Client: A tryptophan in one of the target's loops has several binder side chains gathered around it. The target is a peptidase from Caudoviricetes, possibly just one domain: MGKHAKPKKSAIRAATVAGTLGTTLGLALVAPSDAQAATYKGPEALKVVAAQKGDWYKWGATGPSRFDCSGLMLYSFKKVGKTIPRTTNEQYNKATKISAGNRRVGDLVFLYSGTNEYHVMMYAGSGYVWHAPRTGERVKKERLWTSHVRYGRL

The starting design is an 81-residue minibinder: MKVVTLEEALEIAEEIGLSRMVVETRKEIIPFENATKEQAKFYLKMLEEGKVNAVRLTDKKGNEYAFAKENGKLVVQVRLN

Computed backbone of the complex, before any changes:
Amino acid sequence: MGKHAKPKKSAIRAATVAGTLGTTLGLALVAPSDAQAATYKGPEALKVVAAQKGDWYKWGATGPSRFDCSGLMLYSFKKVGKTIPRTTNEQYNKATKISAGNRRVGDLVFLYSGTNEYHVMMYAGSGYVWHAPRTGERVKKERLWTSHVRYGRL
Amino acid sequence: MKVVTLEEALEIAEEIGLSRMVVETRKEIIPFENATKEQAKFYLKMLEEGKVNAVRLTDKKGNEYAFAKENGKLVVQVRLN
Repeated sequence: MGKHAKPKKSAIRAATVAGTLGTTLGLALVAPSDAQAATYKGPEALKVVAAQKGDWYKWGATGPSRFDCSGLMLYSFKKVGKTIPRTTNEQYNKATKISAGNRRVGDLVFLYSGTNEYHVMMYAGSGYVWHAPRTGERVKKERLWTSHVRYGRL
Repeated sequence: MKVVTLEEALEIAEEIGLSRMVVETRKEIIPFENATKEQAKFYLKMLEEGKVNAVRLTDKKGNEYAFAKENGKLVVQVRLN
């Protein structure tokens, strides 16, 4: 194994608290839950994904400097406080299913064949996605080239 | 991550209650939604020979056995559901 010389990626830190509970009277009665903190982190995770532009695809990797497709998603959500499953299929299984018409930035985009979700990307808006594509390539943003996809929101 | 022999990899394919497989080549990712043991063994042999880049097997419980070659050796990473 060669020595790793890549500079470390800085983590993008989101605002610390889900904001609806930051006002006065309700705070003493309502503690933020893990579910509230994890409700909608896609846009923040997208910033983490974009910060990995140019990092190499590596089979089995989950960061900080190399990734496979689902490892990139796991790393990026973890950086914003949400744990998601390791594998592509299980990321889809866990996600809220979203129609193409309701997609938002930060939603996951899955290539599939039957029940096999075999590649995962993150929607970047305007028909673009970010992903770690395959061996020999780097994390990149590109136009989503097919409509044969499923969308999931974590 | 564990180094395995081809024989050990083939035994995993035989034993795991195989459901799905994904094969990575230099140019594409090929999914199989109802993989057979014979297909899995074929592609694991192709991986050992360097003719494909990675083979991911998923069992019926959702566990994933991800195979590749690292430094000339067959390796597996097990990803439990």

Consultant: That is the target's Trp59, and the binder's strands also reach its Asn116 and Tyr118. All structures and binding effects here are computed, with none measured in a laboratory. Each mutant is made from the best design so far, the template, and compared with it.

Client: Binder Val22 rests on target Tyr118, and binder Pro31 on Ser113 and Tyr118. If V22W/P31L were built, would it beat the template?

Consultant: Probably not; it is predicted to fall far short. No reliable binding pose emerges. Two larger side chains may crowd Tyr118, though neither can be blamed individually.

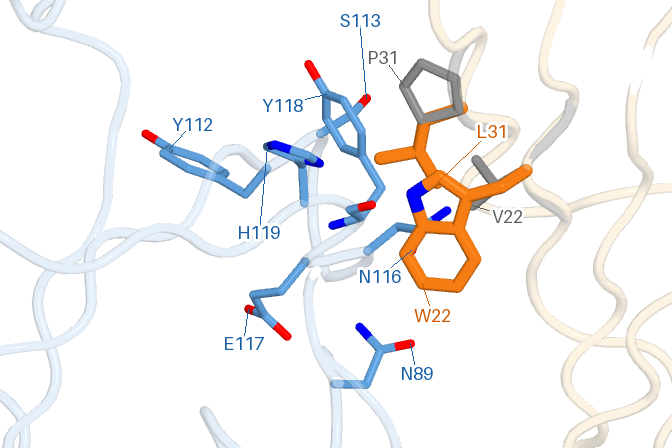
V22W/P31L overlaid on the template's pose near Ser113 and Tyr118, with old side chains gray, new ones orange and target residues blue. The close-ups each come from a single predicted structure, whose polar contacts are dashed; the discussion ignores those that don't recur across predictions.

Client: Binder Arg20 hydrogen-bonds to target Asn89 and touches Asn116, while binder Glu70 forms a salt bridge with target Lys58. Which way does R20H/E70D move binding?

Consultant: Upward, in the prediction, so this becomes the template. His20 lies against the target's Thr115 and Asn116, hydrogen-bonding to Thr115, while Asp70 only grazes Lys58. A ring may suit that surface, but the two mutations share the result.

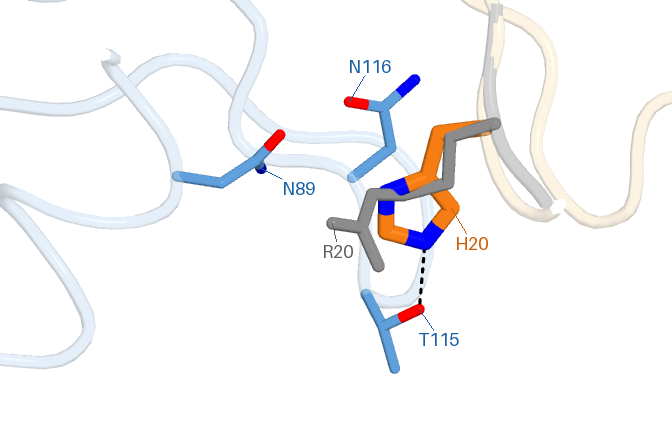
R20H beside target Asn89, Thr115 and Asn116.

Client: Binder Arg56 hydrogen-bonds to the backbone of target Tyr118. Can R56K be regarded as beneficial?

Consultant: No, it is predicted to be highly detrimental. Lysine makes no lasting contact, and the binder loses hydrogen bonds to the target's Thr115 and Asn116. Positive charge alone seems insufficient; arginine's reach and flat guanidinium group may matter.

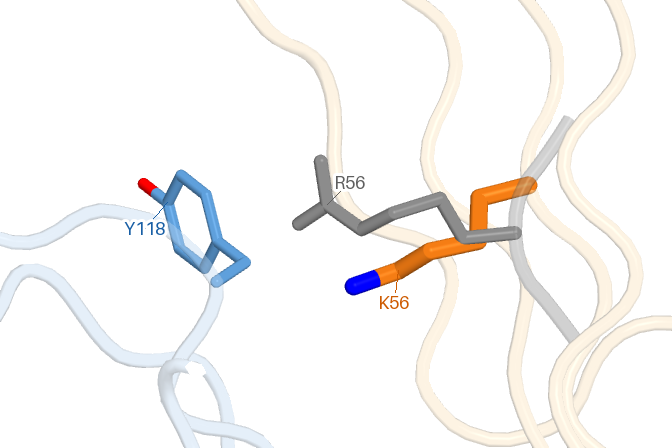
R56K with target Tyr118.

Client: What does V22M/E24R do? Binder Val22 sits against target Tyr118, and binder Glu24 now hydrogen-bonds to target Thr135, including its backbone.

Consultant: It greatly weakens predicted binding, leaving no trustworthy pose. Either the longer methionine or the charge reversal could be responsible.

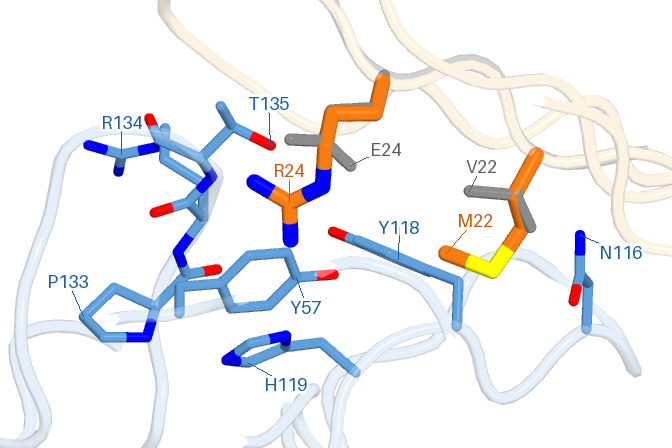
V22M/E24R overlaid on the template's pose near target Tyr118, Arg134 and Thr135.

Client: Is E24R alone, replacing that same partner of Thr135, likely to hurt?

Consultant: Yes, it likely hurts badly. Again the binder has no dependable placement, so this mutation suffices to explain the previous result. Arginine cannot accept hydrogen bonds as glutamate does, and it may be repelled by the target's Arg134.

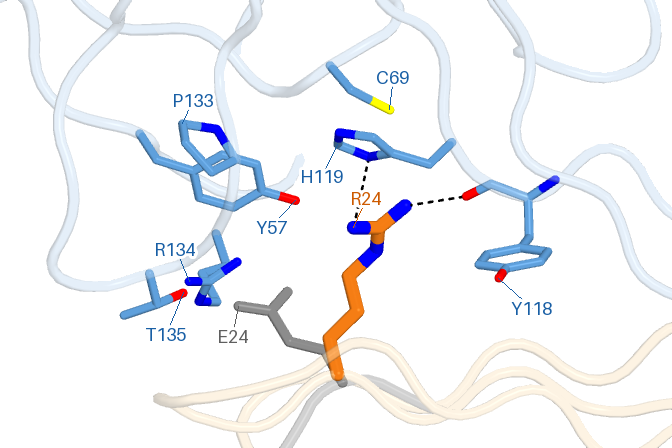
E24R near target Arg134 and Thr135.

Client: Binder Ala54 just brushes target Trp59. Is binding gained or reduced with A54I?

Consultant: Sharply reduced, by prediction, with no convincing pose. Perhaps there is too little room beside the tryptophan for a branched side chain.

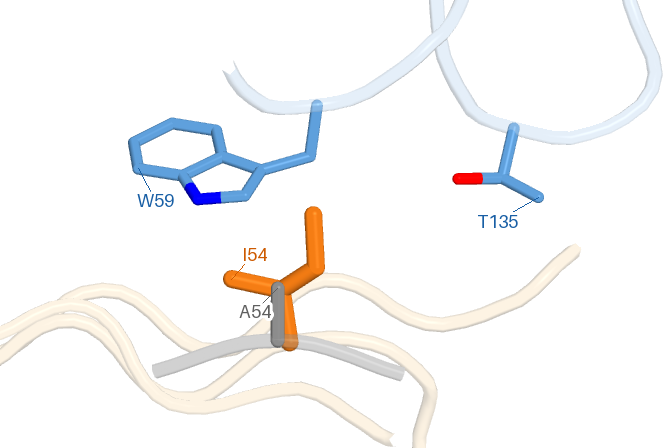
A54I near target Trp59 and Thr135.

Client: Back at binder Arg56, with its bond to the backbone of target Tyr118, would R56V beat the template?

Consultant: Probably not; it should fall well short. Valine has no stable contact. The binder gains packing on target Thr135 but loses two backbone hydrogen bonds to Asn116. Valine suits strands in general, but presumably lacks the reach needed here.

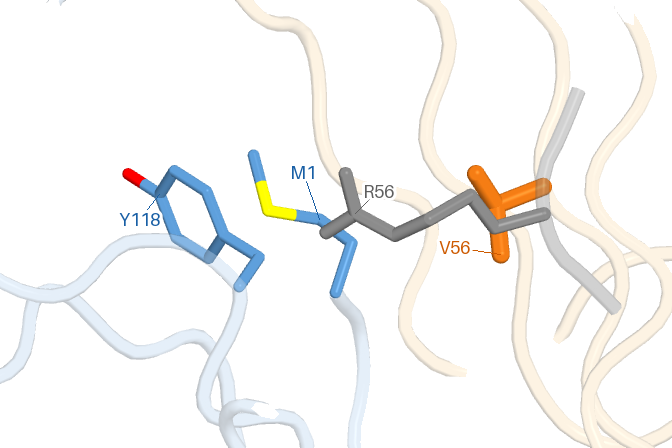
R56V with target Tyr118.

Client: Binder Gly62 scarcely meets target Glu90. In which direction does G62Y take binding?

Consultant: Downward: predicted binding deteriorates. The tyrosine finds no consistent partner, so the contacts explain little. Losing glycine's backbone freedom is one possibility.

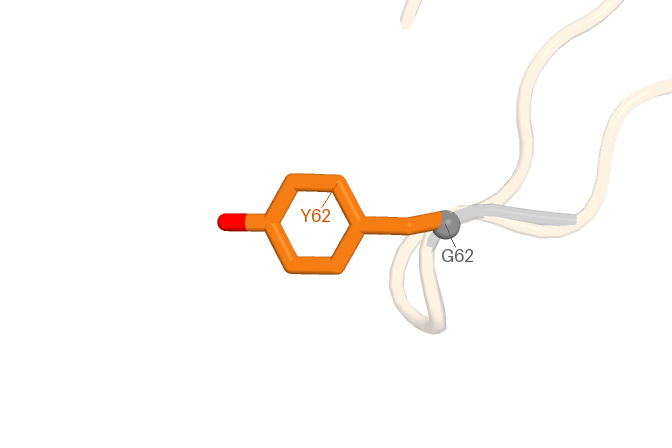
G62Y, with the template overlaid on the mutant's pose and no target residue close enough to draw.

Client: Binder Ala66 lies against target Trp59. Is A66E beneficial?

Consultant: No, the prediction is strongly detrimental. Glutamate still packs on Trp59 and adds a hydrogen bond to it, but approaches the target's negative Asp68, and two backbone bonds to Asn116 disappear. Bulk and charge repulsion may both outweigh the new bond.

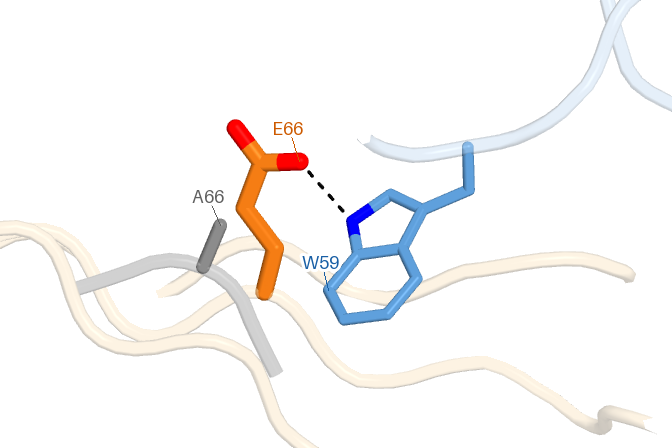
A66E beside target Trp59.

Client: Binder Met1 also touches target Trp59. What does M1E do?

Consultant: It greatly strengthens predicted binding and becomes the template. Glu1 forms a salt bridge with target Lys58, which plausibly drives the gain. The interface also shifts: binder Arg26 makes a backbone hydrogen bond to target Arg134, binder Asn53 meets Thr135, and binder Arg56 settles on Trp59. The binder's His20 lets go of Thr115 and its Met21 loses a backbone bond to Asn116, so those contacts seem dispensable.

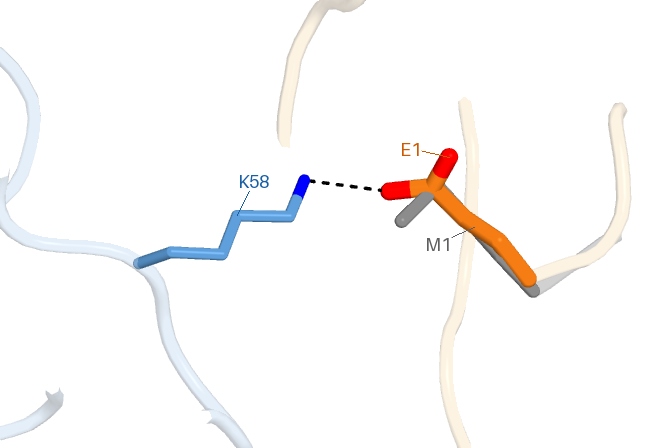
M1E with target Lys58, the template overlaid on the mutant's pose.

Client: That leaves binder His20 against target Asn116. Is H20F likely to hurt?

Consultant: No, it should help, and it is carried forward. Phenylalanine spans the target's Ser113, Asn116 and Tyr118, and binder Val22 regains contact with Tyr118. A larger, nonpolar ring probably covers this patch better.

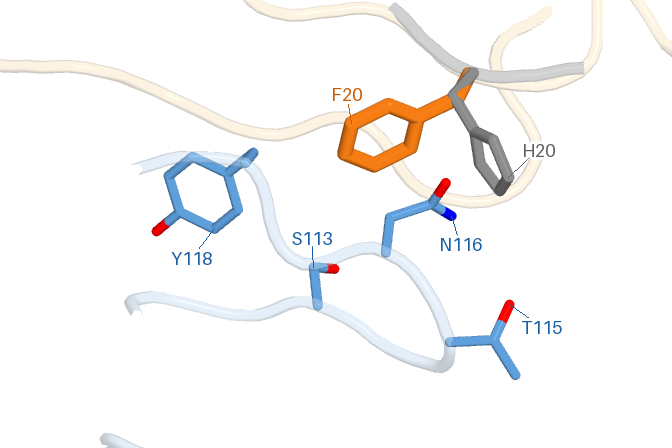
H20F among target Ser113, Asn116 and Tyr118.

Client: Binder Phe20 covers those three residues, while binder Glu33 skims target Ser113, Gly114 and Thr115. Is binding gained or reduced with F20Q/E33K?

Consultant: Much reduced, in the model. Gln20 keeps only Asn116, Lys33 remains marginal, and binder Val22 leaves Tyr118. Losing the ring is a likely cause, though the charge reversal may contribute.

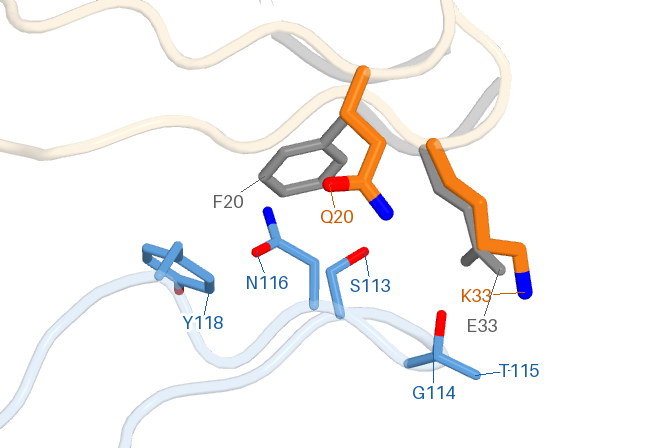
F20Q/E33K near target Ser113, Gly114, Asn116 and Tyr118.

Client: With binder Arg56 now lying on target Trp59, would R56A outdo the template?

Consultant: Probably not; it is expected to be far weaker. Alanine has no persistent contact. The binder's Glu64 and Arg79 also leave Trp59, while its Ala68 and Val75 move in. Arginine may help position the tryptophan, since guanidinium groups stack well on aromatic rings.

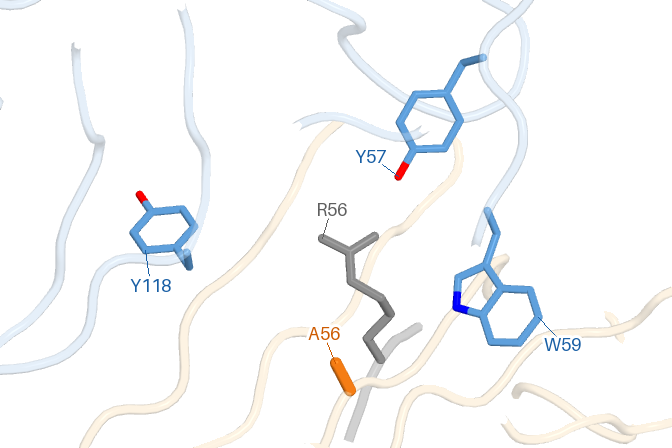
R56A near target Tyr57, Trp59 and Tyr118.

Client: Binder Ala66 still touches target Trp59. Which way does binding go with A66I?

Consultant: Steeply downward, as predicted. Isoleucine keeps the contact, but the binder's Arg56, Glu64 and Arg79 all lose theirs with Trp59. Since charged and nonpolar replacements both fare poorly, size is probably the limit.

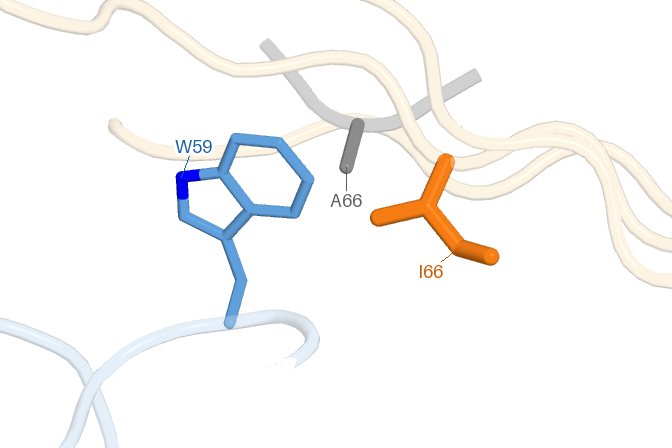
A66I beside target Trp59.

Client: Binder Ile29 nestles against target Tyr118, His119 and Arg134. Is I29T/A66I, which also replaces that alanine on Trp59, beneficial?

Consultant: No, it is computed to be very detrimental. Thr29 keeps Tyr118 and hydrogen-bonds to Arg134 but loses His119, and binder Arg26 drops its bond to Arg134. Ile66 stays on Trp59. A66I is already costly alone, so threonine's own effect is unclear.

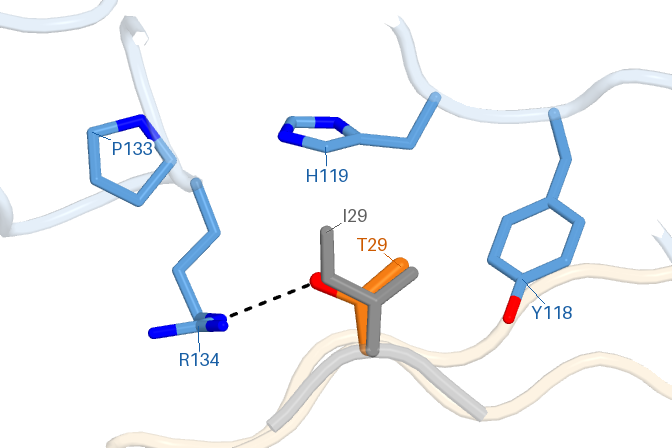
I29T near target Tyr118, His119 and Arg134.

Client: Binder Arg56 and Gln77 both pack against target Trp59. What does R56M/Q77E do?

Consultant: It weakens modelled binding severely. Methionine stays on Trp59, but Glu77 only brushes target Gly60, and the binder's Glu64 and Arg79 leave the tryptophan. That fits a need for arginine at 56, although Q77E may share the blame.

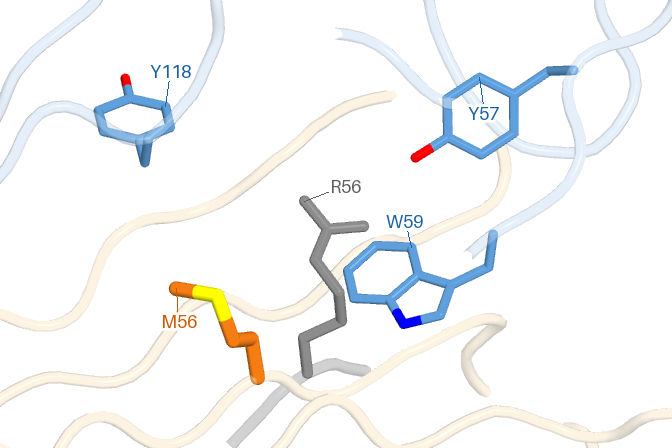
R56M near target Tyr57, Trp59 and Tyr118.

Client: Binder Glu28, in a loop, makes only glancing contact with target Arg134. Is E28A likely to hurt?

Consultant: No, the interaction probably stays the same, and the template is retained. Alanine grazes Arg134 too, though binder Lys27 loses its backbone bond there. The glutamate apparently contributes little despite the opposite charge nearby.

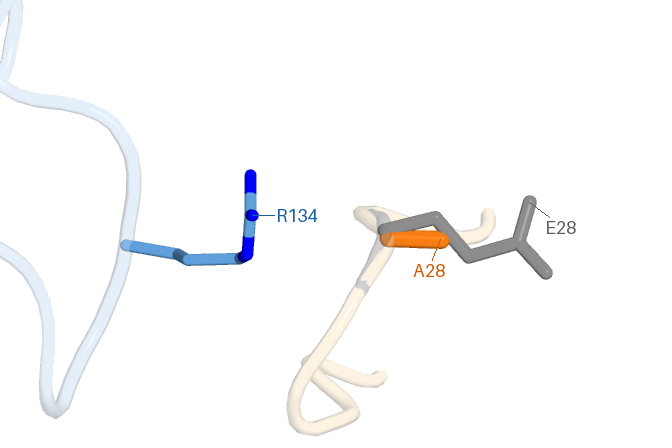
E28A near target Arg134.

Client: Is binding gained or reduced with I29Y/E33P? Binder Ile29 contacts target Tyr118, His119 and Arg134, and binder Glu33 hardly touches Ser113 through Thr115.

Consultant: Greatly reduced, by prediction. Tyr29 additionally reaches the target's Leu111, Pro133 and Trp145 and makes several hydrogen bonds, while Pro33 rests on Ser113. But binder Glu24 loses its hold on Arg134 and Thr135. The tyrosine may displace that anchor, or proline may distort its strand; extra contacts do not guarantee a better fit.

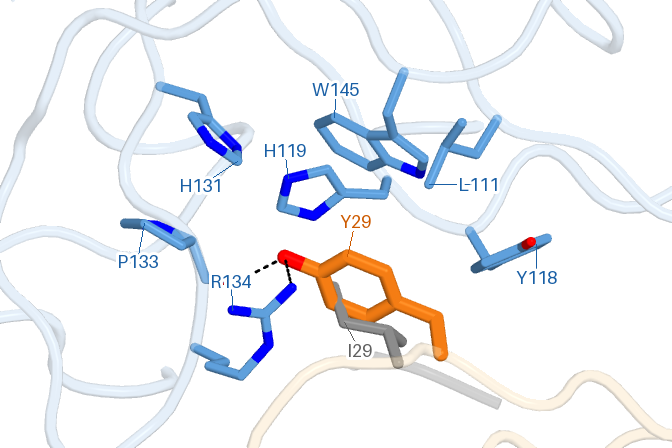
I29Y among target Leu111, Tyr118, His119, Pro133, Arg134 and Trp145.

Client: Binder Phe20 lies across target Ser113, Asn116 and Tyr118, and binder Glu28 skirts Arg134. Would F20M/E28H beat the template?

Consultant: Probably not; it is expected to fall short. Met20 touches only Asn116, binder Val22 loses Tyr118, and His28 stays peripheral. Position 28 tolerates alanine, so the missing ring is the likelier cause, though it isn't isolated.

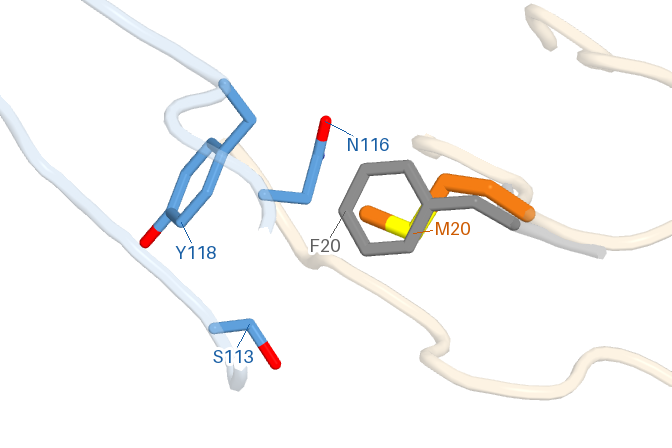
F20M near target Ser113, Asn116 and Tyr118.

Client: Which design is best overall?

Consultant: The one carrying M1E/R20F/E70D relative to the start: EKVVTLEEALEIAEEIGLSFMVVETRKEIIPFENATKEQAKFYLKMLEEGKVNAVRLTDKKGNEYAFAKDNGKLVVQVRLN

Its predicted binding is far better than the starting design's, and its interface is modelled with confidence.

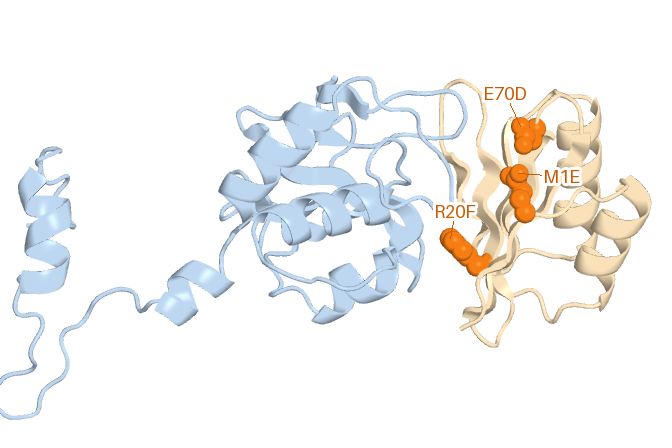
The final complex, with the target pale blue, the binder pale orange and side chains that differ from the start as orange spheres.

Client: So what does this target want from a binder?

Consultant: The predictions favor an acidic residue at binder position 1, facing target Lys58, and an aromatic ring at 20, covering Ser113, Asn116 and Tyr118. Around target Trp59 they favor arginine at 56 and small alanines at 54 and 66. The binder's Glu64, Gln77 and Arg79 complete that cluster, with Arg79 also pairing with target Asp68.

They also favor glutamate at binder position 24, hydrogen-bonding to target Thr135, while the backbone of the adjacent binder loop holds Arg134. The binder's compact, nonpolar Val22, Ile29 and Pro31 seem worth keeping against target Tyr118, though they are only ever changed in paired mutations. Position 28 appears forgiving.

The predictions argue against bulk at binder positions 54 and 66, arginine at 24, tyrosine at 62 and replacing Arg56, even with lysine. They also disfavor new contacts that come at the cost of the packing around target Trp59 or the hydrogen bonds to Thr135.